# A nanobody against a bacterial universal stress protein

Target, a bacterial universal stress protein: MYHRILVAVENSEADRAILAHVARLAKLTGAELLLVHVADGWAARHFDELKLRESEEMKADRAYLEELRRDLTSQGFTVEARLALGDPATELIKAAADQHADLIAMSTHGHRFISDVLHGATADRVRHLVKIPVLLLRAQ

Starting binder, a nanobody: DVQLQASGGGSVQAGGSLRLSCVASQNISGAVIVGWYRQVPGSQRERVALILGDLPFYAGSVEGRFTISRDNAKNSIYLQMNNLKPEDSAVYYCRALQGRAYWGQGTQVTVSS

Predicted complex (target, then binder):
């Protein structure tokens, strides 16, 4: 059914549930995994245009993605990881198209915190703009 | 930074059991992946077991004999090792991925035939 699953990771504890869920799904389907984190902020959004150097946050995000990729690969999954820069919804949609994903998996957060509202807006935009299935997993 | 302290190693005869413990200096309940690795001198460090979220994975050589668990309330990661074999002899290292990877200094396990 699914051959290539894009997993949006946040570099937060919410990644625990979504990564475990998608790992189970990939075992059942034989799907490949594409881990994407979108670094958002003024520097990230203007990185290429202004030829900026990577921030310490972006470096940490790359290291986190590589650790995830390494761990999942060690379990027999076919995994690639990508740090995207810019608007989360836009970059996730682009990554899914570029890499021919047939599922996008995302964490959603309850509206208990302000940051949870912002993450919900990204998921809402993605599911309204893509034509492939979107799996939304509520983070605890 | 998070510091991990591995303990519970020792010498045991083949067929015996040991329980390894790994205690973190700070809260690791947010760690996305926790695990145990082992290394024999002259070889690369190899994965023994890890927990991704609530999903455990095991190396084929230890499946059915070892059990990994975590106790977030105690900031601890455990490895129950049953039916030990001489080839299980190694230094065992715990690891937690919480933003970055943190490693323990290791505990020696020696299994005699």
């Amino acid at each position: 059914m699914y051959h290539r699953i894009l997993v949006a990771v946040e570099n937060s504890e919410a990644d625990r549930a979504i990564l475990a869920h998608v790992a189970r799904l990939a075992k059942l389907t034989g799907a490949e995994l594409l881990l994407v984190h979108v670094a958002d902020g003024w520097a990230a959004r203007h990185f290429d245009e202004l030829k900026l150097r990577e921030s310490e946050e972006m470096k940490a995000d790359r290291a986190y993605l590589e650790e995830l990729r390494r761990d999942l690969t060690s379990q027999g999954f076919t995994v690639e990881a990508r740090l995207a820069l810019g608007d989360p919804a836009t970059e996730l949609i682009k990554a899914a198209a570029d890499q021919h994903a047939d599922l996008i998996a995302m964490s959603t957060h309850g509206h208990r915190f302000i940051s949870d509202v912002l993450h919900g807006a990204t998921a809402d935009r993605v599911r309204h703009l893509v034509k492939i299935p979107v799996l939304l997993l509520r983070a605890q | 930074d998070v510091q991990l302290q591995a303990s519970g190693g020792g010498s045991v005869q083949a067929g015996g059991s040991l329980r390894l413990s790994c205690v973190a200096s700070q809260n690791i309940s947010g760690a996305v992946i926790v695990g145990w690795y082992r290394q024999v001198p002259g070889s690369q460090r190899e994965r023994v077991a890890l927990i991704l979220g609530d999903l455990p994975f095991y190396a084929g050589s230890v499946e059915g004999r070892f059990t990994i668990s975590r106790d977030n309330a105690k900031n601890s990661i455990y490895l129950q090792m049953n039916n030990l074999k001489p080839e299980d002899s190694a230094v065992y290292y715990c690891r937690a991925l919480q933003g970055r990877a943190y490693w323990g200094q290791g505990t020696q396990v020696t299994v005699s035939s």

The site is mostly helical. One stretch of the target carries Arg16, Leu19, Ala20 and Arg24; another carries Tyr64, Glu67, Leu68, Asp71 and Gln75. Numbering runs sequentially along each chain, not by an antibody scheme.

Structures and binding changes alike are computed predictions, not measurements. Each design mutates the current lead, initially the starting binder, at two positions, so neither mutation can be judged alone.

## The binder's loops on the helices

Problem: Would you say that glycine 30 to threonine, with leucine 97 to tryptophan, hurts binding?

Solution: Yes, the predicted loss is large. In CDR1, Gly30 grazes the target's Glu13 and Arg16; in CDR3, Leu97 rests against Tyr64, Glu67 and Leu68. The variant has no reliable pose, so crowding by tryptophan is only a guess.

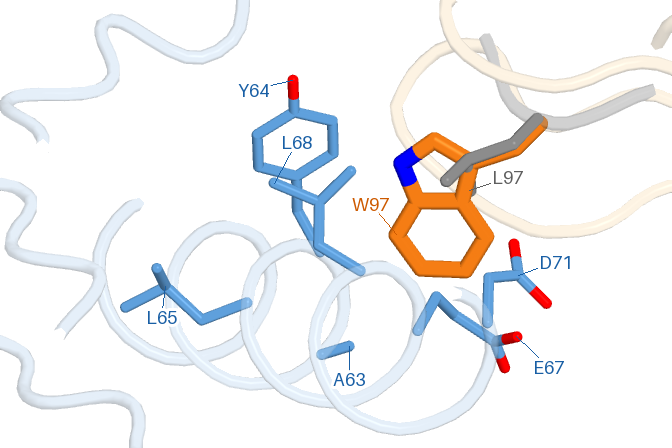
Leucine 97 to tryptophan, overlaid on the earlier pose near Tyr64 and Leu68 (old side chain gray, new orange, target blue). Dashes in these pictures mark polar contacts in a single prediction; a bond that most other predictions lack is treated as absent in the text.

Problem: Gain, loss or no change from leucine 52 to histidine and arginine 95 to histidine?

Solution: A large predicted loss, with no dependable pose. CDR2's Leu52 covers the target's Leu19 and Ala20, while CDR3's Arg95 forms salt bridges with Glu67 and Asp71. Histidine, polar and usually uncharged, plausibly suits neither job.

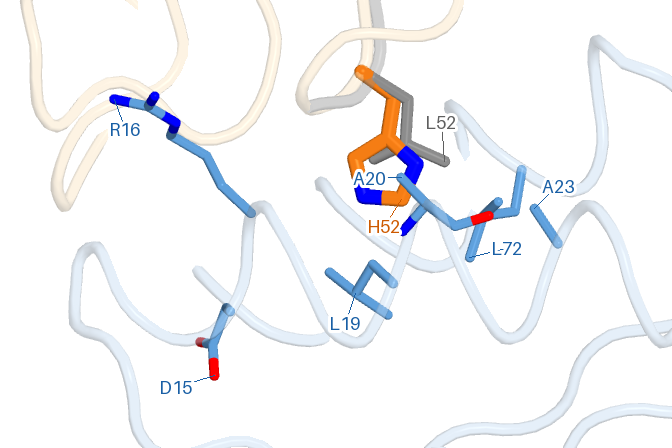
Leucine 52 to histidine, overlaid on the earlier pose near target Leu19 and Ala20.

## Around the target's Arg24 and Asp71

Problem: Do isoleucine 33 to threonine and leucine 55 to tryptophan improve binding?

Solution: Yes, predicted binding rises. CDR1's Thr33 keeps isoleucine's contact with the target's Asp71 and adds a hydrogen bond. In CDR2, Leu55 reaches only Arg24, whereas tryptophan's broad ring also covers Ala23, Lys27 and Phe77. Although framework Tyr37 and Arg47 lose hydrogen bonds, this becomes the current lead.

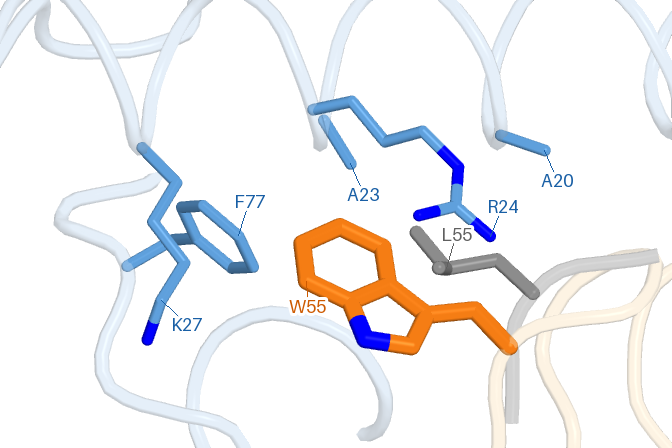
Leucine 55 to tryptophan beside target Ala23, Arg24, Lys27 and Phe77.

Problem: Are tryptophan 55 to glutamate and arginine 100 to valine likely to hurt?

Solution: Yes, predicted binding falls. Glutamate might seem suited to the target's Arg24 and Lys27, yet it holds no lasting contact, suggesting that this patch favors a broad surface over charge. In CDR3, Val100 loses arginine's faint touch on Tyr64.

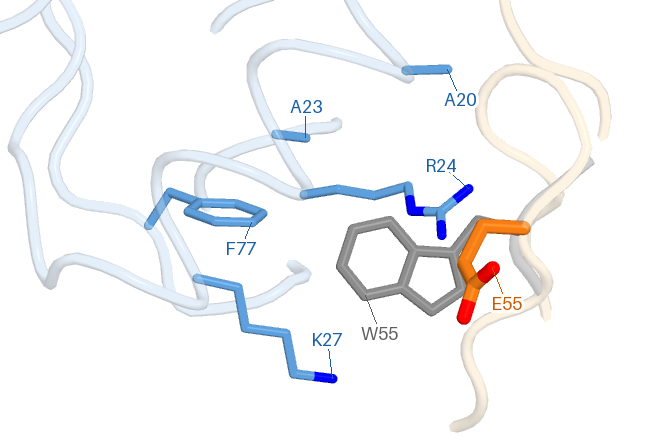
Tryptophan 55 to glutamate beside target Arg24, Lys27 and Phe77.

Problem: Gain, loss or no change from threonine 33 to arginine and tyrosine 58 to phenylalanine?

Solution: A large predicted loss, leaving the pose uncertain. Arginine could pair with the target's Asp71, but may be too long for the space threonine fills. CDR2's Tyr58 has no stable target contact to lose.

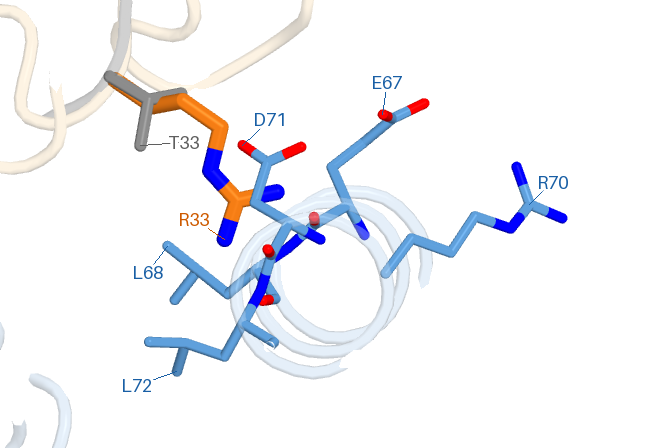
Threonine 33 to arginine, overlaid on the earlier pose near target Asp71.

Problem: Does binding improve with phenylalanine 57 to leucine and arginine 95 to serine?

Solution: No, it is predicted to be much worse. In CDR2, Leu57 meets the target's Gln75 as phenylalanine does. Short, neutral Ser95 gives up the salt bridges to Glu67 and Asp71, the likelier cause.

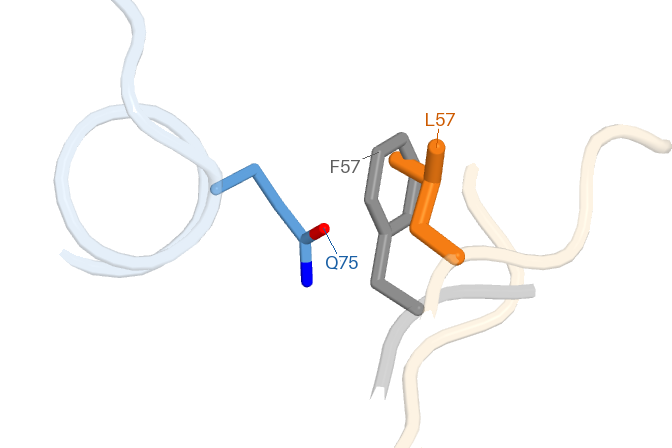
Phenylalanine 57 to leucine beside target Gln75.

## Around the target's Arg16

Problem: Should we expect harm from alanine 31 to leucine and valine 32 to tyrosine?

Solution: Yes, a steep predicted drop, and no trustworthy pose. In CDR1, Ala31 brushes the target's Arg16 and Val32 nestles against Asp15, Arg16 and Leu68. Two larger side chains may overfill this space.

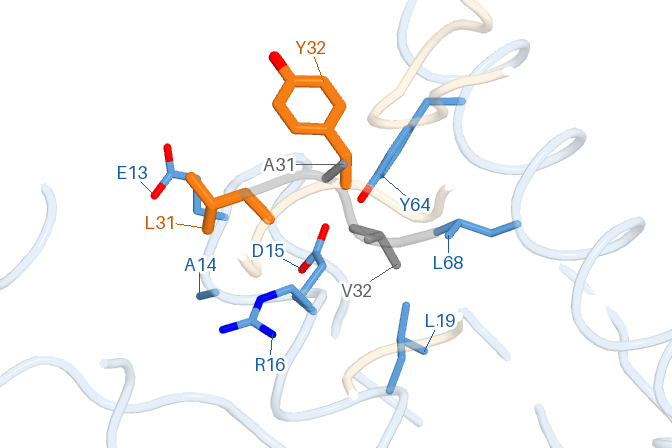
Alanine 31 to leucine and valine 32 to tyrosine, overlaid on the earlier pose near target Arg16.

Problem: Gain, loss or no change from glycine 53 to leucine and phenylalanine 57 to methionine?

Solution: A predicted gain. CDR2's Gly53 hardly reaches the target, but leucine lies against Arg16, Leu19 and Ala20, probably filling a gap, and its backbone hydrogen-bonds to Arg16. Flexible Met57 adds Ser74 to its Gln75 contact, and the binder's Leu52 shifts toward Asp71 and Leu72. This becomes the current lead.

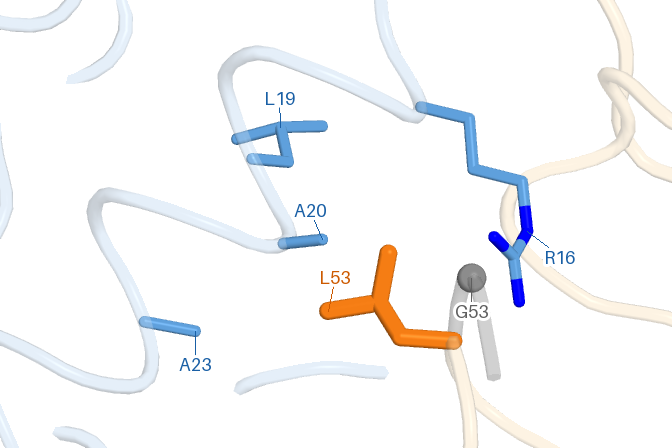
Glycine 53 to leucine beside target Arg16, Leu19 and Ala20.

## The edges of the site

Problem: Do tryptophan 55 to tyrosine and glycine 99 to arginine strengthen binding?

Solution: No, predicted binding drops sharply. Tyr55 keeps a backbone hydrogen bond to the target's Gln75 but loses tryptophan's packing, so an aromatic ring alone seems insufficient. CDR3's Arg99 presses on Asn11 and Ser12, which glycine only skims, while the binder's Gln98 loses Glu13.

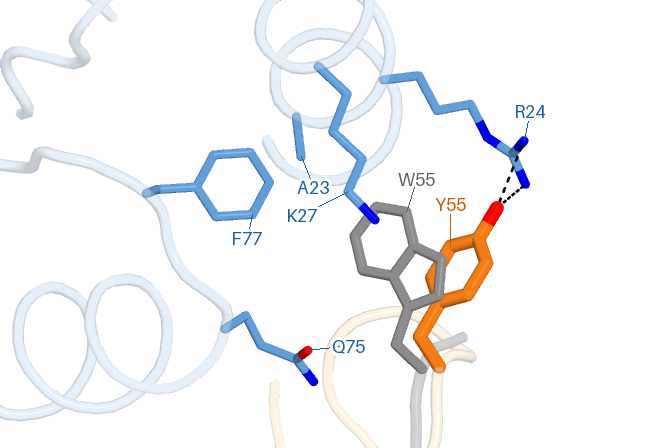
Tryptophan 55 to tyrosine beside target Arg24, Gln75 and Phe77.

Problem: Would aspartate 54 to tryptophan and glycine 99 to isoleucine weaken the interaction?

Solution: Yes, greatly, by prediction. In CDR2, Trp54 trades a salt bridge with the target's Arg16 for packing on Ala20 and Arg24, probably a poor exchange on this basic stretch. Ile99 meets Asn11 and Ser12, and again the binder's Gln98 loses Glu13.

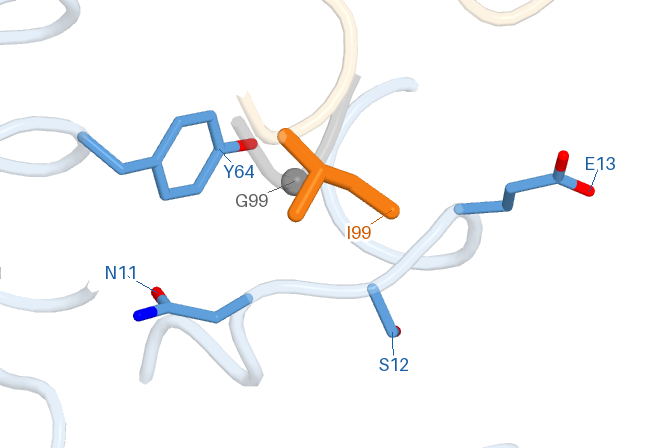
Glycine 99 to isoleucine beside target Asn11, Ser12 and Glu13.

## The target's Leu19 and Tyr64

Problem: Gain, loss or no change from valine 32 to glycine and leucine 53 to isoleucine?

Solution: A large predicted loss. Glycine abandons valine's packing on the target's Asp15, Arg16, Leu19 and Leu68, probably leaving a cavity. Ile53 retains leucine's contacts except the packing on Arg16.

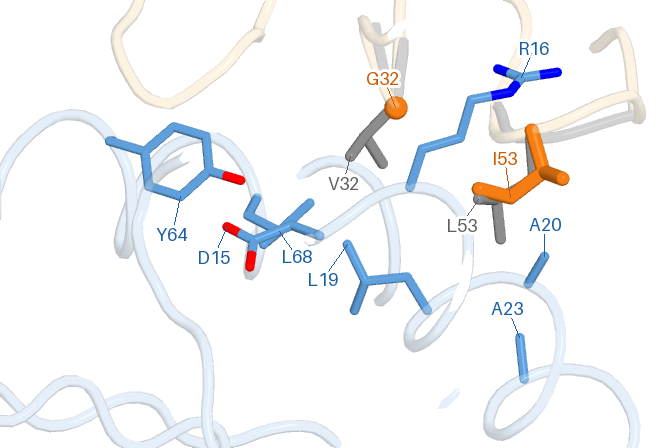
Valine 32 to glycine and leucine 53 to isoleucine near target Arg16 and Leu19.

Problem: Is binding better with leucine 97 to arginine and glycine 99 to tyrosine?

Solution: No, predicted binding stays about the same. Arg97 loses the target's Leu68 but forms a salt bridge with Glu67. Tyr99 lies along Asn11, Ala60 and Tyr64 and hydrogen-bonds to Asp61. Meanwhile the binder's Thr33 loses Asp71, so gains and losses may cancel. The current lead stays.

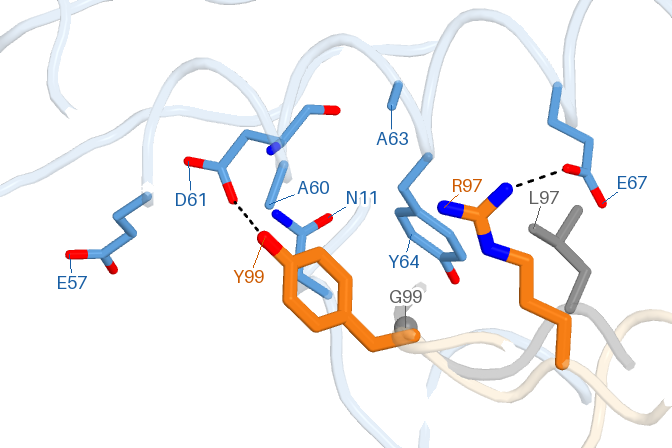
Leucine 97 to arginine and glycine 99 to tyrosine near target Asp61, Tyr64 and Glu67.

Problem: Are leucine 53 to proline and leucine 97 to aspartate likely to do harm?

Solution: Yes, the predicted loss is severe, and no convincing pose emerges. Proline may distort the backbone that bonds to the target's Arg16, while aspartate would replace leucine's packing with negative charge near Glu67.

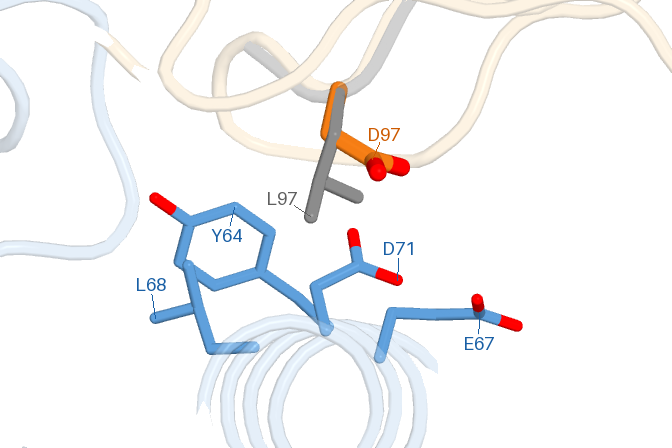
Leucine 97 to aspartate, overlaid on the earlier pose near target Glu67 and Asp71.

Problem: Gain, loss or no change from glycine 30 to serine and alanine 101 to valine?

Solution: A predicted gain. Ser30 settles against the target's Glu13, which glycine only grazes. In CDR3, Ala101 scarcely reaches Glu67, whereas valine contacts Ala63, Tyr64 and Glu67. These modest enlargements seem to fill spare room, and this becomes the current lead.

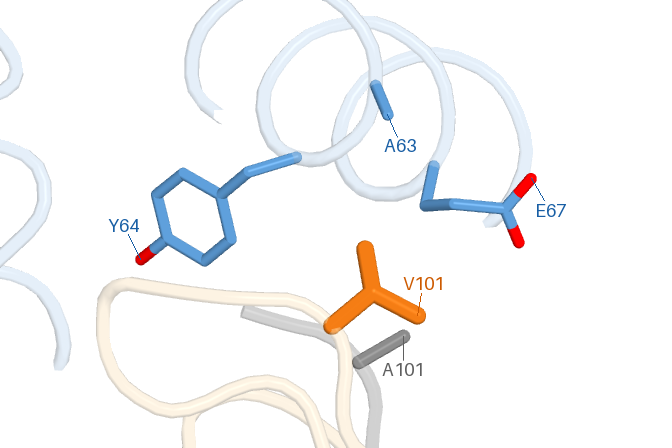
Alanine 101 to valine beside target Ala63, Tyr64 and Glu67.

Problem: Do leucine 52 to valine and leucine 53 to serine tighten binding?

Solution: No, it is predicted to be far weaker. Val52 keeps leucine's contacts with the target's Asp71, Leu72 and Gln75. Ser53 hydrogen-bonds to Ala20's backbone but loses Leu19 and the bond to Arg16; the binder's Val32 also loses Leu19. Lost hydrophobic cover is a plausible cause.

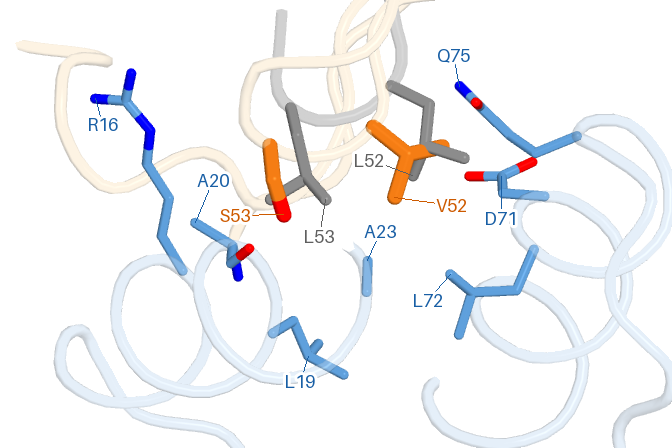
Leucine 52 to valine and leucine 53 to serine near target Leu19, Ala20 and Leu72.

## What this target wants

The best design carries Ser30, Thr33, Leu53, Trp55, Met57 and Val101, and is predicted to bind far better than the starting binder, with a confidently modelled interface.

Its sequence: DVQLQASGGGSVQAGGSLRLSCVASQNISSAVTVGWYRQVPGSQRERVALILLDWPMYAGSVEGRFTISRDNAKNSIYLQMNNLKPEDSAVYYCRALQGRVYWGQGTQVTVSS

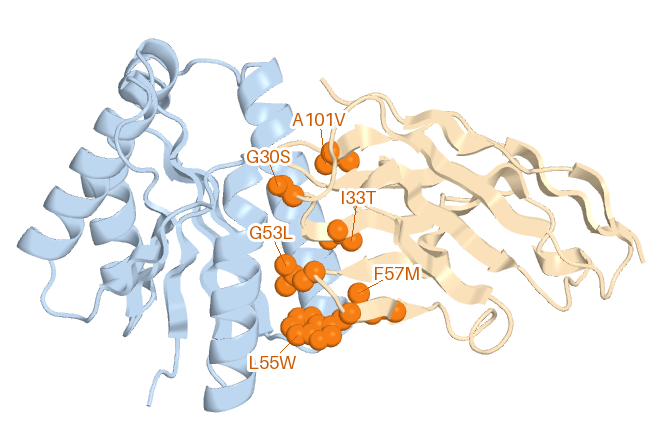
The final complex, target pale blue and binder pale orange, with side chains that differ from the start as orange spheres.

The predictions favor a hydrophobic center: the binder's Val32 and Leu53 on the target's Leu19, Leu52 on Leu72, and Leu97 on Tyr64 and Leu68. Around it they favor complementary polar groups, with the binder's Arg95 facing Glu67 and Asp71, Thr33 bonding to Asp71, and Asp54 facing Arg16 and Arg24. At the rim, they favor broad Trp55 over the target's Ala23, Lys27 and Phe77, flexible Met57, and small Ser30 and Val101.

With the caution that every mutation comes paired, they argue against removing the charges at binder positions 54 and 95, shrinking 32, 53 or 55, crowding 31 to 33, or putting an acid at 97.